Designing an antibody against a barstar family protein

A tryptophan, set in a helical stretch with a phenylalanine and an arginine, is the most distinctive residue of this site on a barstar family protein from Hymenobacter. The site also includes acidic helical residues and a methionine-bearing loop. All structures and binding effects here are computed, not measured, and may be mistaken.

The target, possibly one domain of the protein: MVVVIDARQITDHVSFHTVFAQAFGFPEFYGKNMEAWIDCMSYLDQSTARMTTVHCEAGSAVTLRLDYAADFLERLPMIFQDLIECSAFVNWRRAVNNMPGILILAYHN

The starting antibody Fv: VH: EVQLQESGPGLVKPSQSLSLTCTVTGYSITSEGYWNWLRQLPGNKLEWMGYIDDDGDTKYNPSLKRRISITRDTSKNQFFLQLNSVTTEDTATYYCARITLPYYYKKAYWGQGTSVTVSS VL: DIQMTQTTSSLSASLGDRVTISCRASQDIFKYLNWYQQKPDGTVKLLIYYASKLQSGVPSRFSGSGSGTDYSLTISNLDQDDIATYFCQQTLRFPWTFGGGTKLEIK

Predicted complex (target, then binder):
């Protein structure tokens, strides 16, 4: 499964969370912070957690394709770094519990 | 609003199986949630035993994995604990609880607890 | 398994006091820590989740803090209703594990 993020729509921390909440269908109570983002993205293969409306099958992963990734990195290097580190943390937290990784980052310019 | 109540025999003989029922009211066990069994051993030793989720999938504490079974009856809105081959070390207060897995948006509702003694 | 340690098993305090209950994890648990209150009748309630977030319906005189391996629960303005045993729980890694509890008594 591939989810496409147009990184030109990300201009600050608020828009980062808005773009991801819309693309993955985060709940109305979404706290718009990276701890909440980690929680939402950790259960993409578990619809029972009800943290997203976009799901993959158990044992599968989601490819997060970032369009205009070079522009994103140039404009917002700290947010780009947060995305990389928190994506890795999602996969690590799952590995701690013997679960397969769930996020694959792919960059497209 | 969700209420959980444990029931079952309070006395079990060694080598037998311990069977408990959790009756849930005010919320469907097929709705969002993780339906847990926990126990409090002597000396305030709380132990998570396992859960069954709203899809019927289970996860167990490795320390109990070969002895434990958690099942459900969705038509009665109940879930069950079976612990096989009990010993006096299984004497405890047993709790059922709804405890969600997301960490940032946590909910936890416990039953009242039921005392079980394993004794000959 | 991640071991959770509450070195103080019992605490005595007066009404109106401020007390702090400590909890230590055997490894970094990244704030994936809950605090529970167990009343003398055995009733258990979640007070704090994610180290510092107050559960709905819990009085604001309860607060949690910490990071890494060291966490604490603070109860301000102690009330008679606060007579209970308090447990920490890590939720980073299965099996979930609990501290040994801290019993709070009013002098």

Residues marked HC or LC belong to the antibody's heavy or light chain, and unmarked ones to the target. Numbering runs sequentially along each chain, not by an antibody scheme. Each step mutates the reference, the best design so far, and is compared with it.

What does HC p.Tyr103Val do in CDR-H3, where the tyrosine packs against Arg93 and hydrogen-bonds to Asp39 through its backbone? The variant is expected to be a stronger binder and becomes the reference. Valine keeps the backbone bond and gives up the Arg93 contact. The ring seems dispensable, and a small branched side chain may fit more easily, though the contacts alone do not explain the gain.

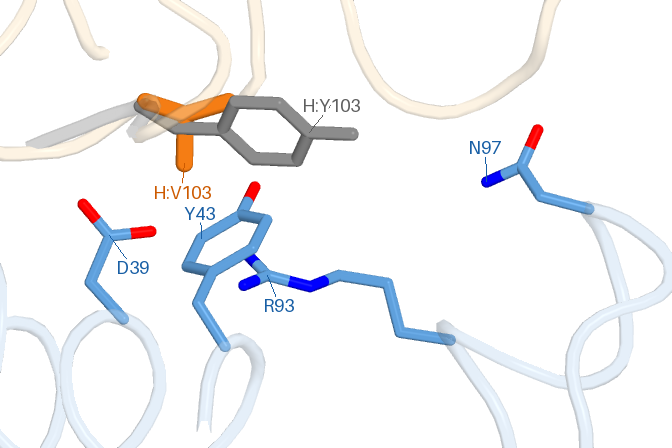
HC p.Tyr103Val near Asp39, Tyr43, Arg93 and Asn97, with the old side chain gray, the new one orange and target residues blue. In every panel, a dashed line is a polar contact in that particular model; a bond that most other predictions lack is treated as absent in the text.

How does LC p.Arg93Val fare in CDR-L3, where the arginine only grazes Val96 and Asn97? By the model, it is about as likely to bind, and the reference stays. Valine brushes the same residues just as lightly, so the positive charge probably contributes little.

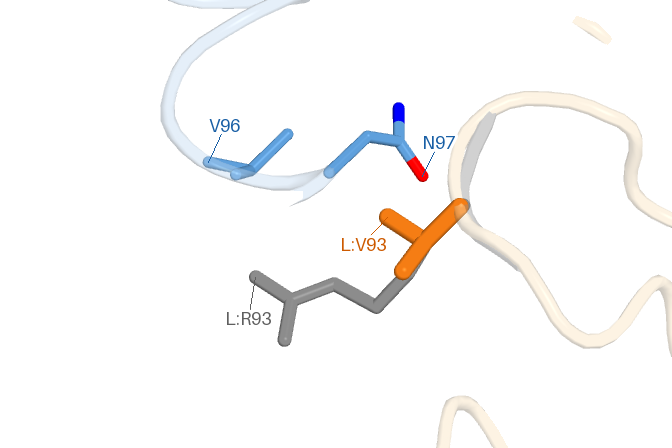
LC p.Arg93Val beside Val96 and Asn97.

What follows from HC p.Glu32Gln + HC p.Tyr34Thr + HC p.Asp55Glu + LC p.Arg93Ile? In CDR-H1, HC Glu32 skims Arg50 and HC Tyr34 rests on Thr48. HC Asp55, in CDR-H2, hardly reaches Thr48, and LC Arg93 still grazes Val96 and Asn97. A stronger binder is expected, and all four mutations enter the reference.

The glutamine hydrogen-bonds to the Ala49 backbone, the glutamate packs on Thr48, the isoleucine packs on Val96, and the threonine makes no lasting contact. LC Thr91 gains a backbone bond to Arg93, while hydrogen bonds from HC Ser31 to Arg50 and from LC Tyr32 to Arg93 disappear. An amide that can donate a hydrogen bond and a hydrophobic partner for Val96 are both plausible benefits, but no mutation can be credited alone.

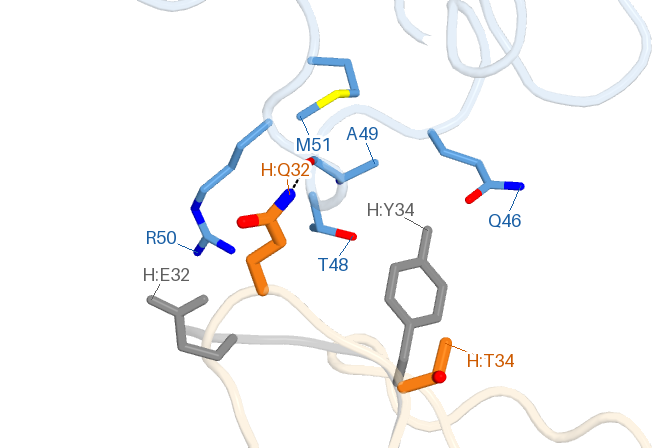
HC p.Glu32Gln + HC p.Tyr34Thr with Gln46, Thr48, Ala49, Arg50 and Met51.

What about HC p.Gln32Tyr + HC p.Asp54Thr + HC p.Leu101Tyr + LC p.Tyr32Leu? HC Gln32 bonds to the Ala49 backbone, and HC Asp54 bonds to Thr48 and forms a salt bridge with Arg50. HC Leu101 packs on Tyr43, and LC Tyr32, in CDR-L1, on Phe89 and Arg93. This design is far less likely to bind, by the model, and is set aside. It has no reliable pose to inspect. Losing a charge pair and an aromatic contact could each matter, as could the added bulk.

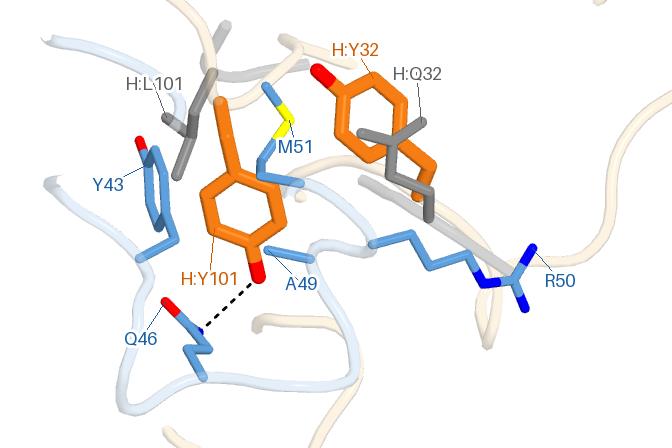
HC p.Leu101Tyr + HC p.Gln32Tyr with Tyr43, Gln46, Ala49, Arg50 and Met51.

How does HC p.Pro102Val + LC p.Tyr32Phe compare, given that the proline lies against Met51 and the tyrosine against Phe89 and Arg93? The pair is expected to make a much weaker binder and is dropped. Both new residues keep those partners, and the valine adds Asp39, so the contacts do not explain the fall. Proline's restraint on the loop or tyrosine's hydroxyl may be missed.

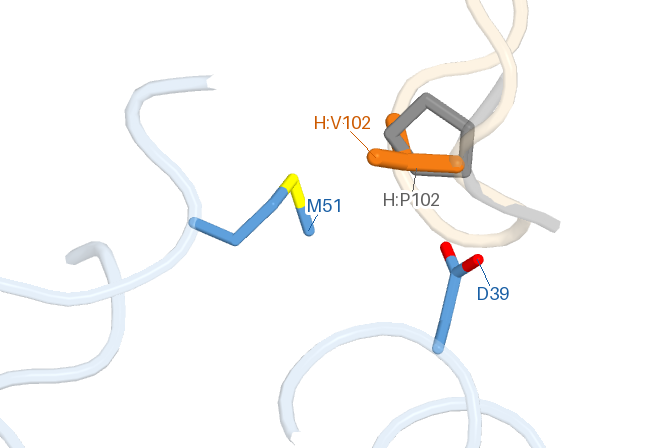
HC p.Pro102Val beside Asp39 and Met51.

What happens with HC p.Glu55Asp + HC p.Leu101His, which replace residues packed on Thr48 and Tyr43, respectively? The model makes it less likely to bind, so the reference is unchanged. The aspartate packs on and bonds to Thr48, the histidine touches Tyr43, Ala49 and Met51, and HC Asp53 gains a bond to Gln46. However, HC Gln32 loses its Ala49 bond and HC Tyr104 leaves Ala36. A polar imidazole may suit this mostly nonpolar spot less well than leucine, although it is not tested alone.

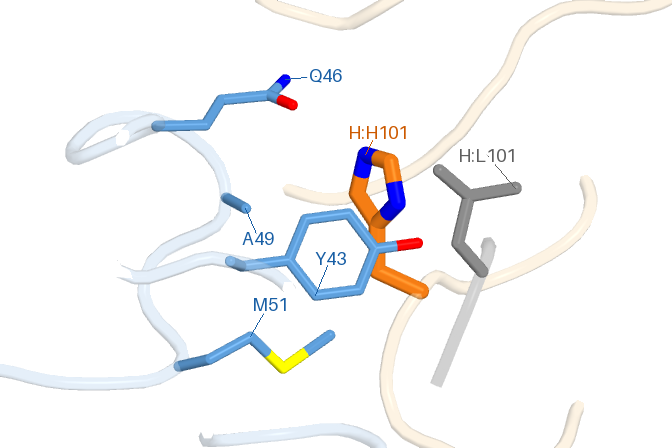
HC p.Leu101His with Tyr43, Gln46, Ala49 and Met51.

What is the effect of LC p.Phe30Val + LC p.Ile93His, when the phenylalanine meets Phe89 and Trp92 and the isoleucine meets Val96? A far weaker binder is expected, with no trustworthy pose, and neither mutation is kept. Valine may be too short to reach the aromatic pair, and histidine may be too polar for Val96.

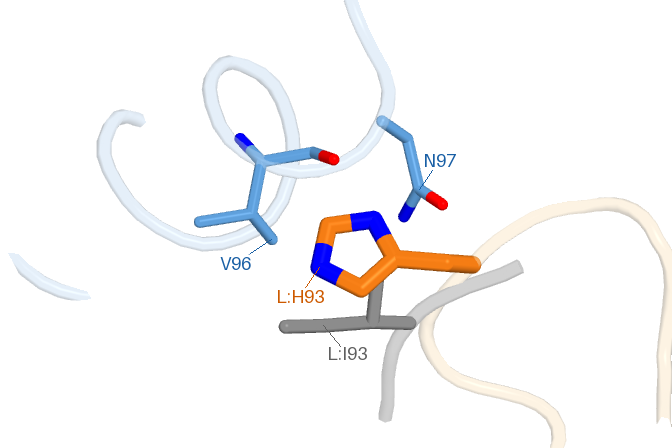
LC p.Ile93His beside Val96 and Asn97.

What does LC p.Tyr32Leu do by itself to a position that packs on Phe89 and Arg93? The variant is much less likely to bind, by the model, and is discarded. Leucine scarcely touches either residue, and LC Thr91 loses its backbone bond to Arg93, although HC Pro102 picks up Asp39. A flat ring probably covers the phenylalanine and arginine in a way leucine cannot. This mutation could be enough to explain the fall of the earlier combination containing it.

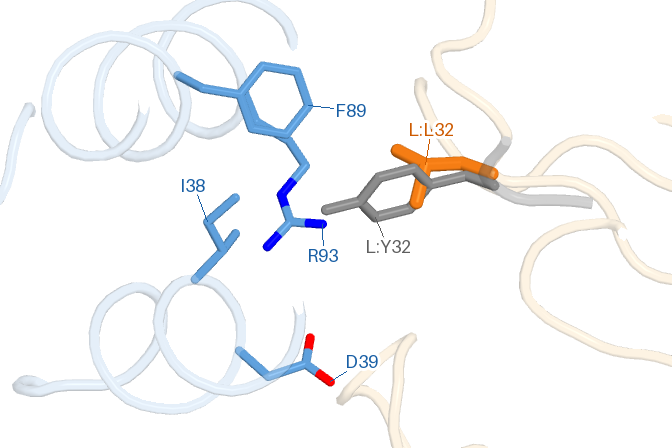
LC p.Tyr32Leu with Ile38, Asp39, Phe89 and Arg93.

Where does HC p.Glu55Thr + HC p.Tyr105Trp lead, with the glutamate resting on Thr48 and the CDR-H3 tyrosine on Phe29? The result is expected to be a stronger binder and takes over as the reference. The threonine has no stable contact, while the tryptophan packs on Arg50 and Met51 and hydrogen-bonds to the backbone of Ala49 and Arg50. HC Gln32 gains a bond to Arg50, HC Lys59 gains one to the Asn97 backbone, and HC Tyr104 trades Ala36 for Pro27. The indole, with its broad face and NH donor, is the likelier cause, but the two mutations are not separated.

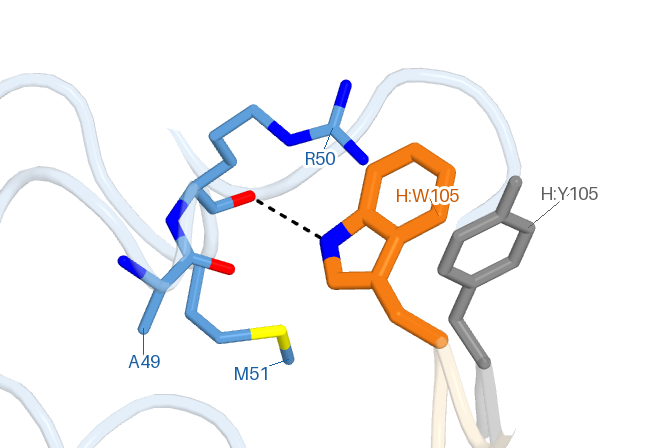
HC p.Tyr105Trp with Ala49, Arg50 and Met51, the old binder overlaid on the new pose.

How does LC p.Tyr32Asn + LC p.Phe94Pro turn out? The tyrosine covers Phe89 and Arg93, while the phenylalanine packs on Asn97 and bonds to it through the backbone. By the model, the design is far less likely to bind, and it is rejected. No dependable pose emerges. Asparagine removes the ring that leucine could not replace, and proline lacks a backbone NH, which may cost the Asn97 bond.

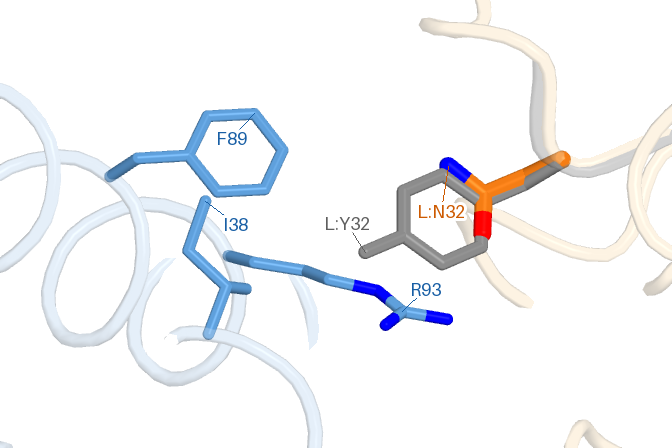
LC p.Tyr32Asn overlaid on the earlier pose, with Ile38, Phe89 and Arg93.

What comes of HC p.Pro102Arg + LC p.Thr91Gly + LC p.Leu92Phe + LC p.Phe94Leu? HC Pro102 now packs on Tyr43 and Met51. LC Leu92 packs on Trp92 and Arg93, LC Phe94 packs on Asn97, and the three light-chain residues together make backbone bonds to Arg93 and Asn97. The variant is expected to be a much weaker binder and goes no further.

The arginine keeps only Met51, and the glycine retains its bond. LC Phe92 adds Phe89 but loses its bond to Arg93, and LC Leu94 keeps its bond without the packing. HC Gln32 and HC Lys59 lose their hydrogen bonds, while HC Tyr104 and HC Trp105 pick up Ala36 and Phe29. The interface seems to shift, with no single culprit identifiable.

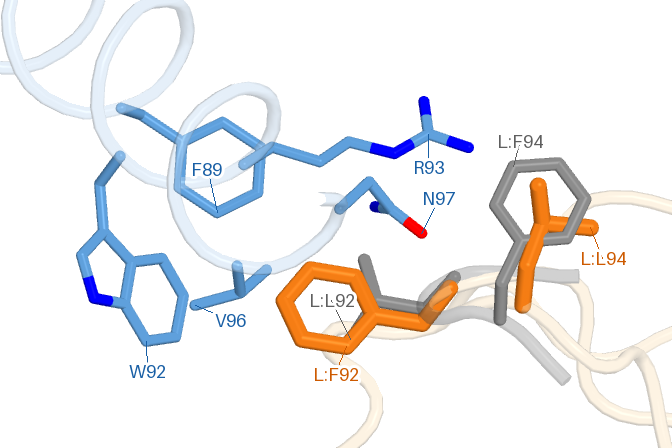
LC p.Leu92Phe + LC p.Phe94Leu with Phe89, Trp92, Arg93, Val96 and Asn97.

And HC p.Leu101Pro + HC p.Tyr104Asn + LC p.Tyr50Glu + LC p.Leu92Tyr? HC Leu101 packs on and backbone-bonds to Tyr43. HC Tyr104 packs on Pro27 and Met51 and backbone-bonds to Asp39. LC Tyr50, in CDR-L2, rests on Glu35, and LC Leu92 on Trp92 and Arg93. Binding is far less likely, by the model, and the reference stands. With no credible pose, the causes are conjecture: glutamate may repel Glu35, proline may disrupt the backbone bond, and the other mutations may spoil packing.

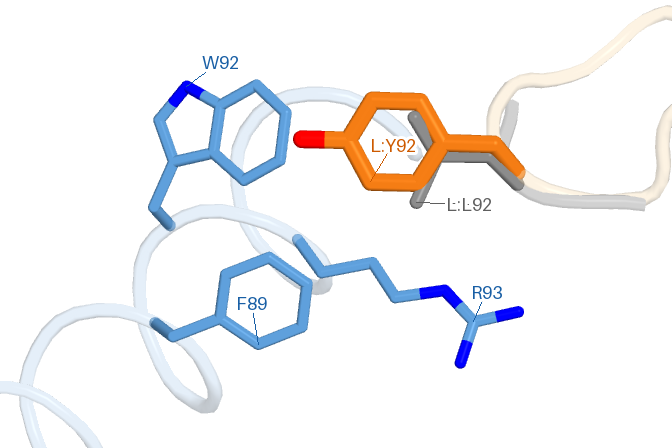
LC p.Leu92Tyr overlaid on the earlier pose, with Phe89, Trp92 and Arg93.

What does HC p.Lys59Arg + HC p.Pro102Arg bring, where the CDR-H2 lysine bonds to the Asn97 backbone and the proline contacts Tyr43 and Met51? A much weaker binder is expected, and the pair is left behind. HC Arg59 keeps the bond, but HC Arg102 touches only Met51. HC Gln32 loses its bonds to Ala49 and Arg50, HC Trp105 loses its Ala49 bond, and HC Tyr104 regains Ala36. Every variant lacking this proline fares badly, which suggests that it shapes CDR-H3, though it is never replaced alone.

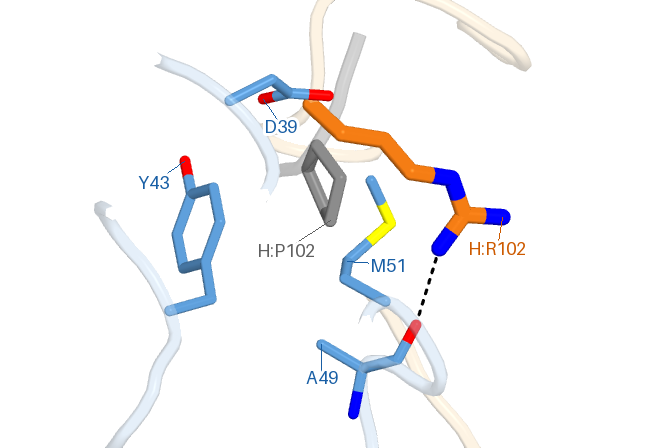
HC p.Pro102Arg with Asp39, Tyr43, Ala49 and Met51.

How does the model judge HC p.Gln32Tyr + HC p.Tyr104Leu + HC p.Trp105Glu + LC p.Phe30Thr? HC Gln32 and HC Trp105 pack and hydrogen-bond along the loop from Thr48 to Met51, HC Tyr104 contacts Pro27, Met51 and Asp39, and LC Phe30 meets Phe89 and Trp92. It finds the design much less likely to bind, so nothing carries forward. The pose is uncertain, but removing three contacting aromatic side chains plausibly strips packing from both ends of the site.

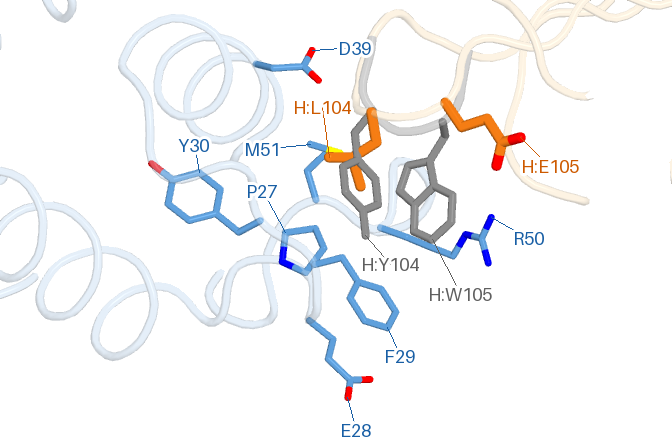
HC p.Tyr104Leu + HC p.Trp105Glu overlaid on the earlier pose, with Pro27, Phe29, Asp39, Arg50 and Met51.

What about HC p.Tyr104Leu alone, replacing the ring on Pro27 and Met51 at a position that backbone-bonds to Asp39? This is expected to be a far weaker binder and is not retained. Leucine keeps the backbone bond but packs on Glu35 and Ala36 instead. HC Trp105 picks up Phe29 and Asp39, while HC Gln32 loses its Arg50 bond, HC Pro102 leaves Tyr43 and HC Val103 stops packing on Asp39. The tyrosine probably both fills its own space and positions the surrounding loop.

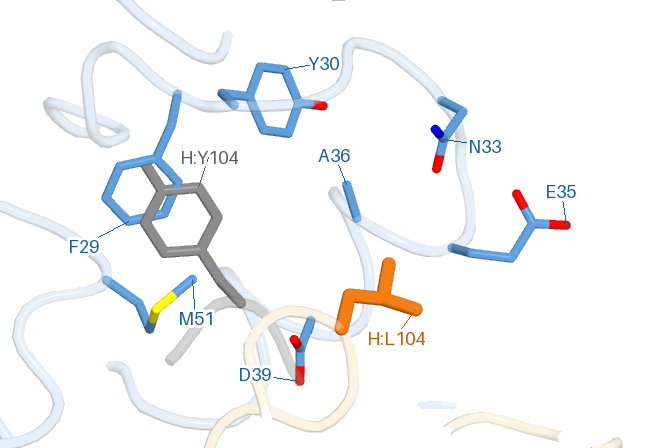
HC p.Tyr104Leu with Phe29, Asn33, Glu35, Ala36, Asp39 and Met51.

What does LC p.Leu92Ala do, given that the leucine packs on Trp92 and Arg93 and makes backbone bonds to Arg93 and Asn97? By the model, the variant is far less likely to bind, and the leucine stays. There is no convincing pose. Alanine could in principle make the same backbone bonds, so the side chain's packing is probably what holds this loop on the helix.

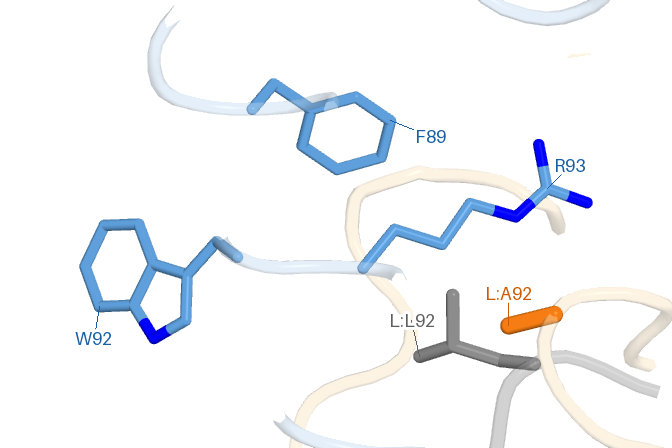
LC p.Leu92Ala with Phe89, Trp92 and Arg93.

How does LC p.Tyr32Lys + LC p.Leu92Phe fare, changing residues that share Arg93 and touch Phe89 and Trp92, respectively? It is expected to be a much weaker binder, has no reliable pose, and is passed over. Lysine removes the ring and would put a positive charge near Arg93. Phenylalanine may also be the wrong shape for the leucine's space, but this pair cannot show that.

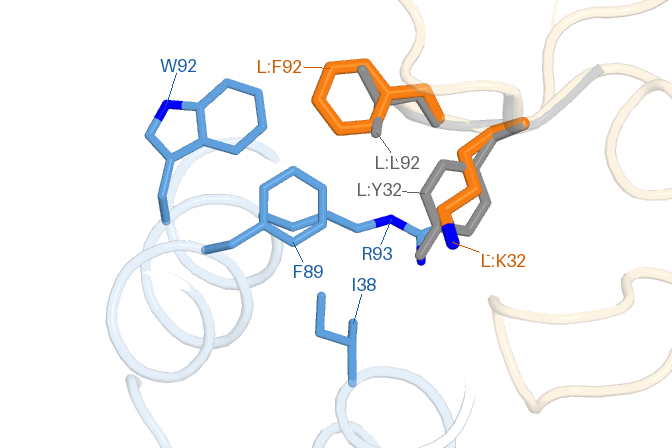
LC p.Leu92Phe + LC p.Tyr32Lys overlaid on the earlier pose, with Ile38, Phe89, Trp92 and Arg93.

What results from LC p.Leu92Ala + LC p.Ile93Ala, which trim side chains lying on Trp92, Arg93 and Val96? The model rates binding as far less likely and settles on no clear pose, so the reference holds. Since LC p.Leu92Ala does much the same alone, this step says little about the isoleucine.

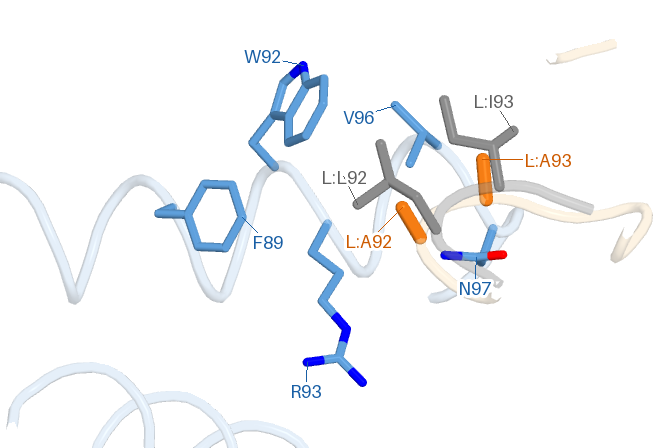
LC p.Leu92Ala + LC p.Ile93Ala with Phe89, Trp92, Arg93, Val96 and Asn97.

The best design overall differs from the start by HC p.Glu32Gln + HC p.Tyr34Thr + HC p.Asp55Thr + HC p.Tyr103Val + HC p.Tyr105Trp + LC p.Arg93Ile. It is expected to be a far stronger binder than the start, and its modelled interface is confident.

Its sequence: VH: EVQLQESGPGLVKPSQSLSLTCTVTGYSITSQGTWNWLRQLPGNKLEWMGYIDDTGDTKYNPSLKRRISITRDTSKNQFFLQLNSVTTEDTATYYCARITLPVYWKKAYWGQGTSVTVSS VL: DIQMTQTTSSLSASLGDRVTISCRASQDIFKYLNWYQQKPDGTVKLLIYYASKLQSGVPSRFSGSGSGTDYSLTISNLDQDDIATYFCQQTLIFPWTFGGGTKLEIK

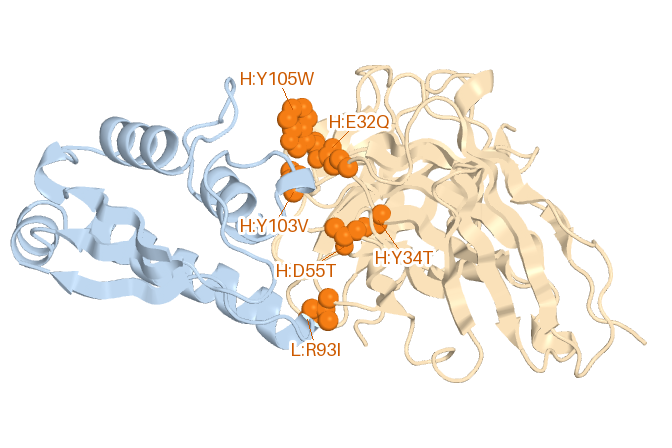
The whole final complex, with the target pale blue, the binder pale orange and side chains that differ from the start as orange spheres.

What does this target want from a binder? Against Phe89, Trp92 and Arg93, the predictions favor tyrosine at LC 32 and leucine at LC 92, both supported by single mutations. Phenylalanine at LC 30 appears to complete that packing. CDR-L3 supplies backbone bonds to Arg93 and Asn97, while LC 93 tolerates arginine or valine and, as isoleucine, packs on Val96.

In CDR-H3, single mutations favor valine over tyrosine at HC 103 and tyrosine over leucine at HC 104, with both positions backbone-bonded to Asp39. Evidence from combinations favors leucine at HC 101 and proline at HC 102 against Tyr43, and tryptophan at HC 105 and glutamine at HC 32 to pack and hydrogen-bond along the Ala49 to Met51 loop.

The predictions argue against shrinking the side chains at LC 32, LC 92 or HC 104. More tentatively, they disfavor replacing HC Pro102, putting proline where the backbone bonds to the target, and placing like charges beside Glu35 or Arg93.